# Tuning a nanobody against a bacterial DUF5615 protein

The target is a bacterial protein containing a DUF5615 domain, and the sequence used here may be just one domain of it. The site spans a strand, a short helical turn, a loop and the face of the helix that follows, mixing hydrophobic side chains with polar groups.

Target sequence: MRILTNENIPTAAVEALRSAGHDVVAVGAVARGSSDKMVLQLAVQENRLLLTFDKDFGELAFGDLHATAGVILLRISARSPSAVADMVVRAIARRDDWGGHFSVIDDTQTRMTALPKRG

The binder is a nanobody of 122 residues.

Starting design: QVQLQESGGGLVQAGGSLRLSCAASGNIFRLVFSGWYRQAPGKERELVAGIVSRGFTDYADSVKGRFTISRDNAKNTVYLQMNSLKPEDTAVYYCAVLASLRTSSRRLEPYWGQGTQVTVSS

Residues are numbered sequentially along each chain, without an antibody numbering scheme. All structures and binding changes here come from computer predictions of the interface, not from measurement. Each design adds swaps to the reference, the best binder so far, and is compared with it. The starting design is the first reference.

## CDR2 against the helix

The first design combines S53P/D58N in CDR2. Binder S53 hydrogen bonds to target Q45 through both backbone and side chain, while binder D58 hydrogen bonds to target S35 and rests against M38.

The pair is predicted to be harmful and is dropped. P53 only grazes Q45, N58 keeps the M38 contact without the S35 bond, and binder V32 loses its backbone bond to Q45. Proline has no backbone NH to donate and asparagine lacks aspartate's charge, so either swap could be responsible.

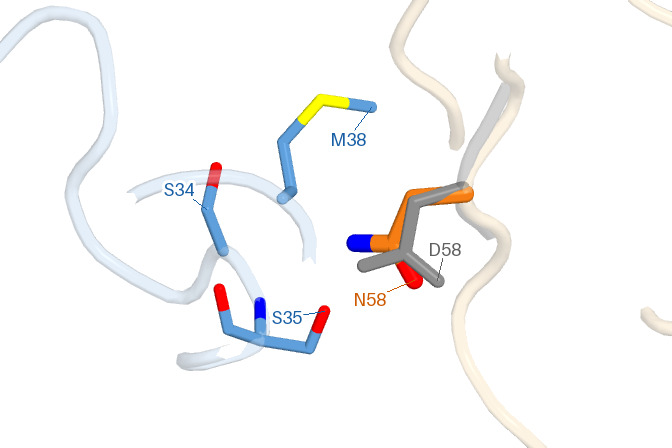
D58N near target S34, S35 and M38, with the old side chain in gray, the new one in orange and target residues in blue. In every panel, a dashed line is a polar contact in that particular model; the text follows the consensus of the predictions, so the two can differ.

Next comes F56V, also in CDR2. The phenylalanine ring lies across target K37, M38 and Q41.

This swap is predicted to be harmful, so F56 stays. Valine reaches only Q41. The lost packing may contribute, but the contacts cannot separate that from a poor fit of valine's short, branched shape.

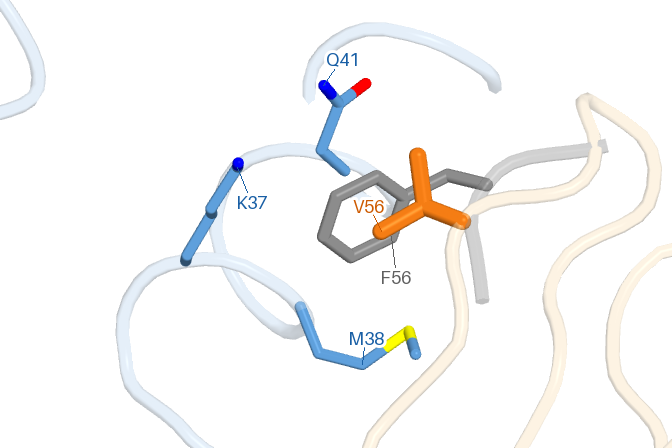
F56V beside target K37, M38 and Q41.

G50A/V52R enlarges two CDR2 residues. G50 hardly meets target M38, and V52 sits against target L42 and Q45.

The predicted effect is severely harmful, and both swaps are discarded. The binder has no reliable placement on the target, leaving no contacts to interpret. A long, charged arginine may be unwelcome beside hydrophobic L42, or position 50 may lack room for even a methyl group.

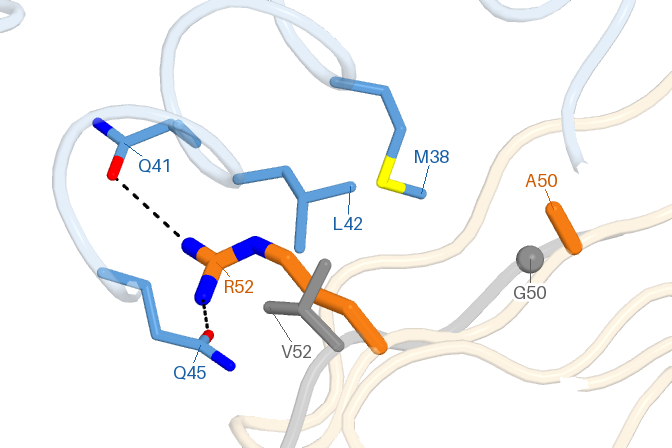
G50A/V52R, with target M38, Q41, L42 and Q45 drawn.

## Along the helix from M38 to E46

In CDR1, R30Y replaces an arginine that forms a salt bridge with target E46.

The swap is predicted to be harmless, and with no gain the reference stands. Y30 hydrogen bonds to E46 instead. Contacts shift elsewhere too: binder F33 and V52 pick up target L42 and M38 respectively, and Y37 gains a bond to the backbone of target R32, while CDR3 loses some packing on target V25 and A29. A positive charge at position 30 appears dispensable, at least with a hydrogen bond in its place.

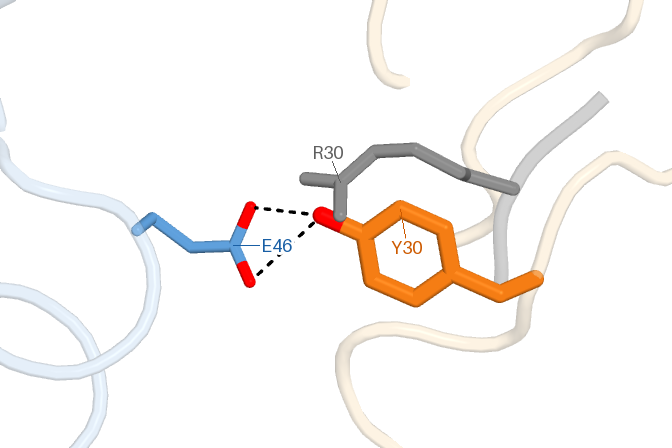
R30Y next to target E46.

V52L adds one carbon to the CDR2 side chain that touches target L42 and Q45.

This design is predicted to be helpful and becomes the reference. L52 gives up Q45 but nestles against M38, Q41 and L42. Leucine's extra reach probably lets it cover the hydrophobic patch formed by M38 and L42, which sit one helical turn apart.

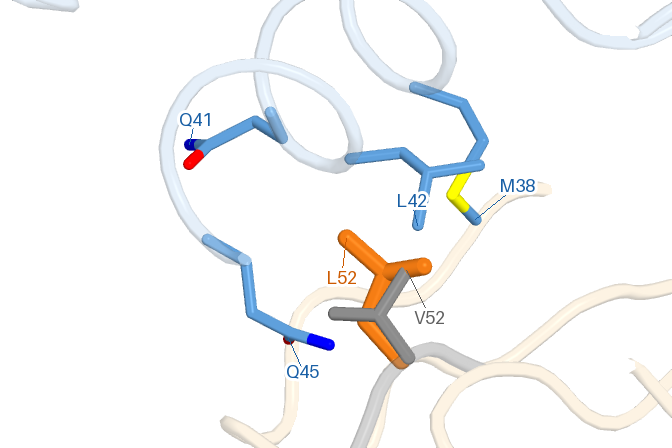
V52L among target M38, Q41, L42 and Q45.

S53A removes the hydroxyl that the binder's serine uses to hydrogen bond with target Q45.

Losing it is predicted to be harmless, and the reference keeps its serine. A53 bonds to Q45 through its backbone, which suggests that the main chain can do the necessary work here.

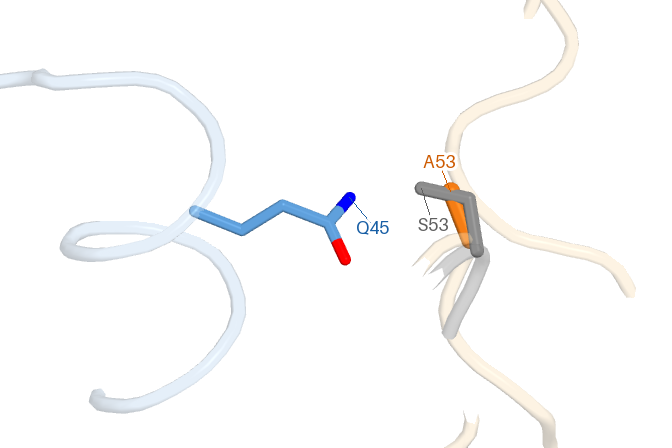
S53A facing target Q45.

S53R puts a long, charged side chain in place of the same serine and its bond to target Q45.

The prediction is again neutral, so nothing is carried forward. R53 also makes a backbone bond to Q45. With both alanine and arginine tolerated, side-chain size seems to matter little. Proline, the one replacement here that lost the bond, looks more suspect in the earlier pair, though it was never tried alone.

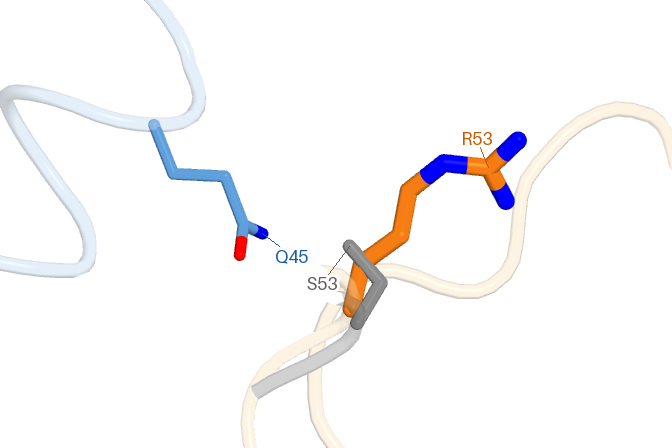
S53R facing target Q45.

F56Q/L108S makes two hydrophobic positions polar. F56 in CDR2 covers target K37, M38 and Q41, and L108 in CDR3 leans on target V25 and E46.

Together the swaps are predicted to be helpful, and both enter the reference. Q56 touches only Q41, S108 just brushes V25 and R48, and binder F33 loses contact with M38. This thinner packing does not explain the gain. Polar side chains may suit these partly polar surroundings, but neither swap can be credited separately. Since Q56 gives up the same contacts as V56 did, lost packing is probably not the whole explanation for valine's result.

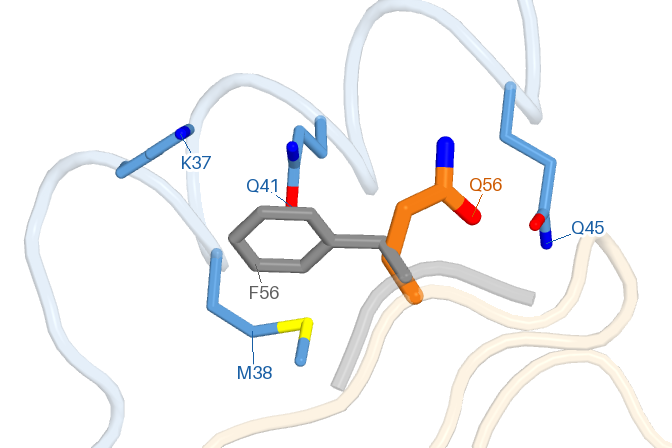
F56Q, with target K37, M38, Q41 and Q45 drawn.

## The loop from V30 to S35

G50F/D58N returns to two CDR2 positions. G50 lies just within reach of target M38. D58 now hydrogen bonds to both the backbone and side chain of target S35, and also touches M38.

This combination is predicted to be very harmful and is set aside. No dependable binding pose emerges. Both designs that add a side chain at position 50 lose their pose, hinting at a tight space, but each carries a second swap that could be to blame.

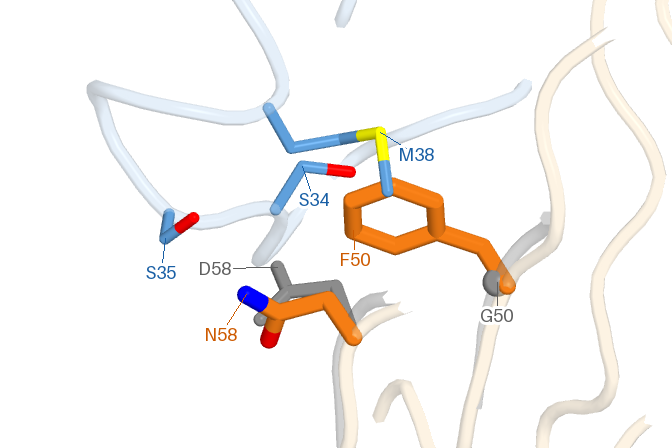
G50F/D58N laid onto the earlier design's pose, near target S34, S35 and M38.

V97A trims a CDR3 valine that makes only glancing contact with target V30.

The trim is predicted to be harmless and is not adopted. Alanine is equally marginal to V30, so there was probably little interaction to lose.

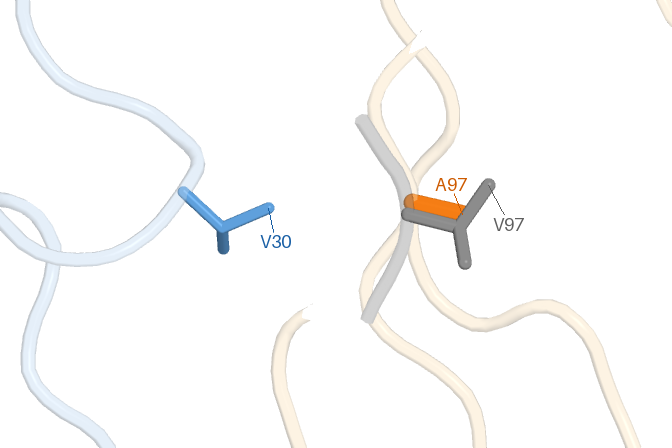
V97A near target V30.

D58F exchanges the aspartate, with its bonds to target S35 and its contact with M38, for an aromatic ring.

The result is predicted to be strongly harmful, and D58 stays. F58 packs against target K37, M38 and Q41 but makes no bond to S35. Binder F33, L47 and L98 gain hydrophobic contacts, while F33 loses target A31, L52 loses M38, and Y37 loses a bond to the backbone of target R32. The new packing apparently cannot replace a polar anchor on the loop. Made alone, this swap is the clearest evidence that position 58 matters.

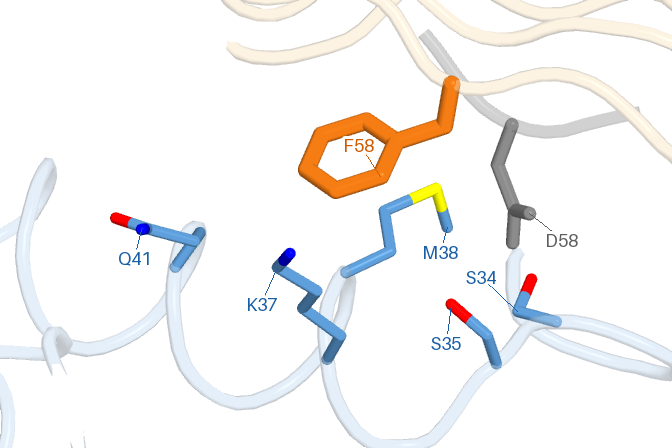
D58F, with target S34, S35, K37, M38 and Q41 drawn.

F33Y adds a hydroxyl to the CDR1 ring that rests on target V30 and A31.

The addition is predicted to be helpful, giving a new reference. Y33 keeps both contacts and shows no new hydrogen bond, while framework residue L47 loses its contact with target S34. These changes do not account for the improvement. One possibility is that a polar tip suits the edge of the loop while the ring preserves the packing.

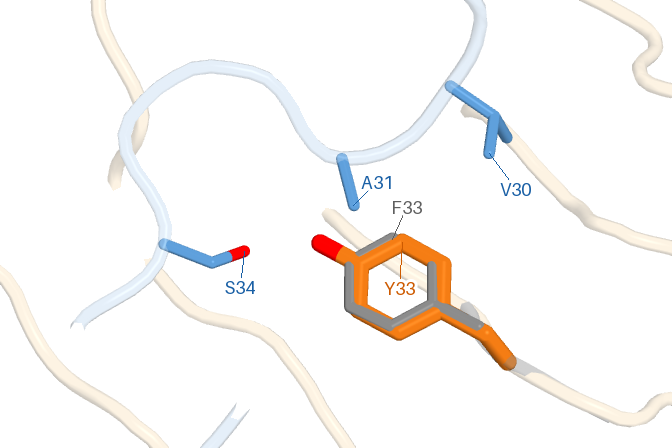
F33Y beside target V30, A31 and S34.

## Around V30, M38 and Q41

I51L moves the branch point of a CDR2 side chain that scarcely reaches target M38.

Predicted binding is essentially unchanged, so I51 remains. Leucine is just as peripheral, which suggests that this position contributes little directly.

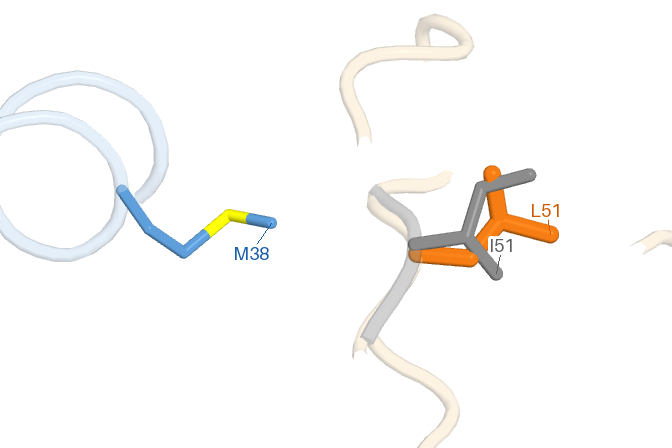
I51L near target M38.

V97I lengthens the CDR3 valine at the fringe of target V30.

This swap is predicted to be harmless and is left out. I97 still only skims V30. Binder Y37 trades its bond to the V30 backbone for packing on target R32, and binder R107 loses a salt bridge with target D23. Neither contact appears indispensable, and position 97 seems to accept both smaller and larger aliphatic residues.

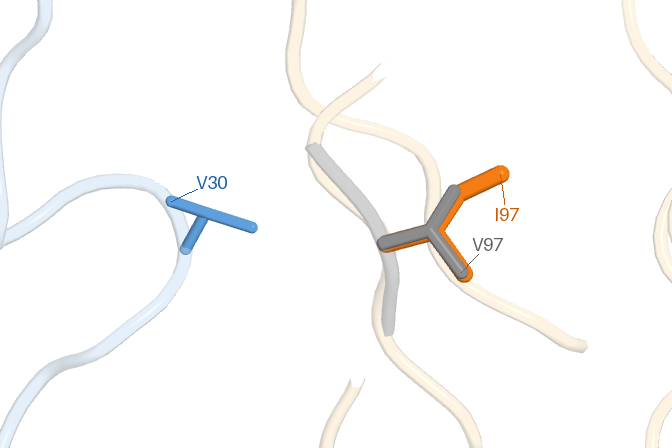
V97I near target V30.

P110R replaces the CDR3 proline that sits against target A29 and V30.

Arginine is predicted to be harmful here, and the proline is retained. R110 touches V30 and gains a hydrogen bond to the A29 backbone, but the binder's framework residues Y37 and W112 lose their bonds to the backbones of V30 and A29. The compact, rigid proline may hold this region in a shape that lets its neighbors reach the target.

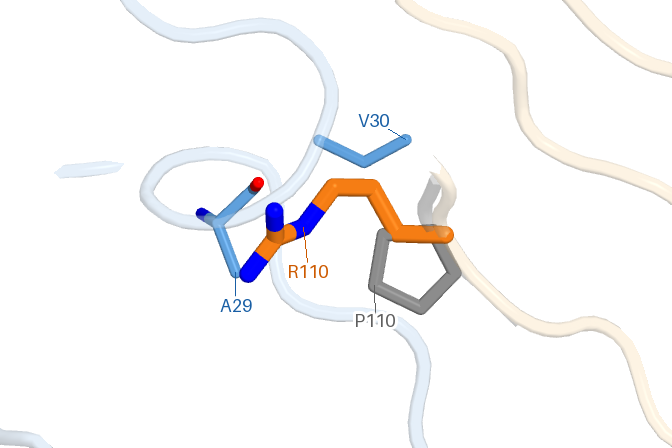
P110R against target A29 and V30.

Q56N shortens the CDR2 amide that touches target Q41.

The shorter side chain is predicted to be harmless, and the reference keeps glutamine. N56 still meets Q41, so the exact length of the amide seems unimportant.

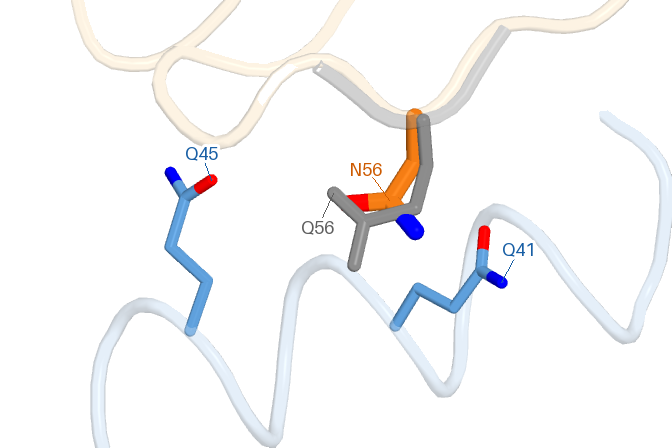
Q56N, with target Q41 and Q45 drawn.

L52W places the largest aromatic side chain where leucine contacts target M38, Q41 and L42.

The predicted outcome is severely harmful, so L52 is kept. The binder no longer settles into a credible pose. With valine seemingly too short and tryptophan probably too bulky, this patch appears to select for size as well as hydrophobicity.

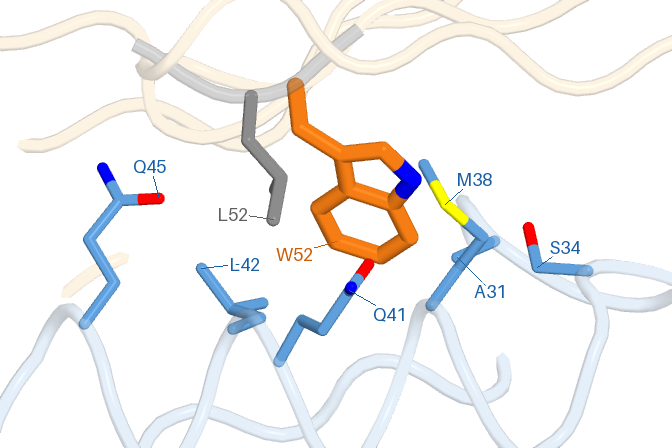
L52W, with target A31, S34, M38, Q41, L42 and Q45 drawn.

## The whole interface

The best design carries F33Y/V52L/F56Q/L108S. Its predicted binding is far better than that of the starting design, and its interface is modelled with confidence.

Final design: QVQLQESGGGLVQAGGSLRLSCAASGNIFRLVYSGWYRQAPGKERELVAGILSRGQTDYADSVKGRFTISRDNAKNTVYLQMNSLKPEDTAVYYCAVLASLRTSSRRSEPYWGQGTQVTVSS

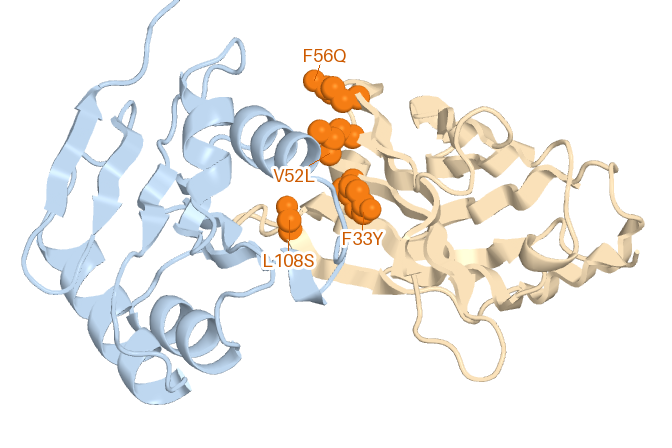
The final complex, with the target in pale blue, the binder in pale orange and side chains that differ from the start as orange spheres.

The predictions favor a medium-sized hydrophobic side chain, leucine, at binder position 52 against target M38 and L42. They also favor aspartate at 58, bonded to target S35. Target Q45 is held by backbone bonds from binder V32, S53 and R54, leaving some freedom in the side chain at 53.

Around target A29, V30 and A31, the favored arrangement is tyrosine at 33 and proline at 110, with binder Y37 and W112 bonding to the target's backbone. Position 56 accepts either amide, and glutamine there is favored in combination with serine at 108. Position 30 can meet target E46 with arginine or tyrosine, while 51 and 97 tolerate the aliphatic swaps tried.

The predictions argue against tryptophan at 52, phenylalanine at 58, valine at 56 and arginine at 110. Side chains at 50, arginine at 52, proline at 53 and asparagine at 58 also call for caution, although each was tried only in a pair.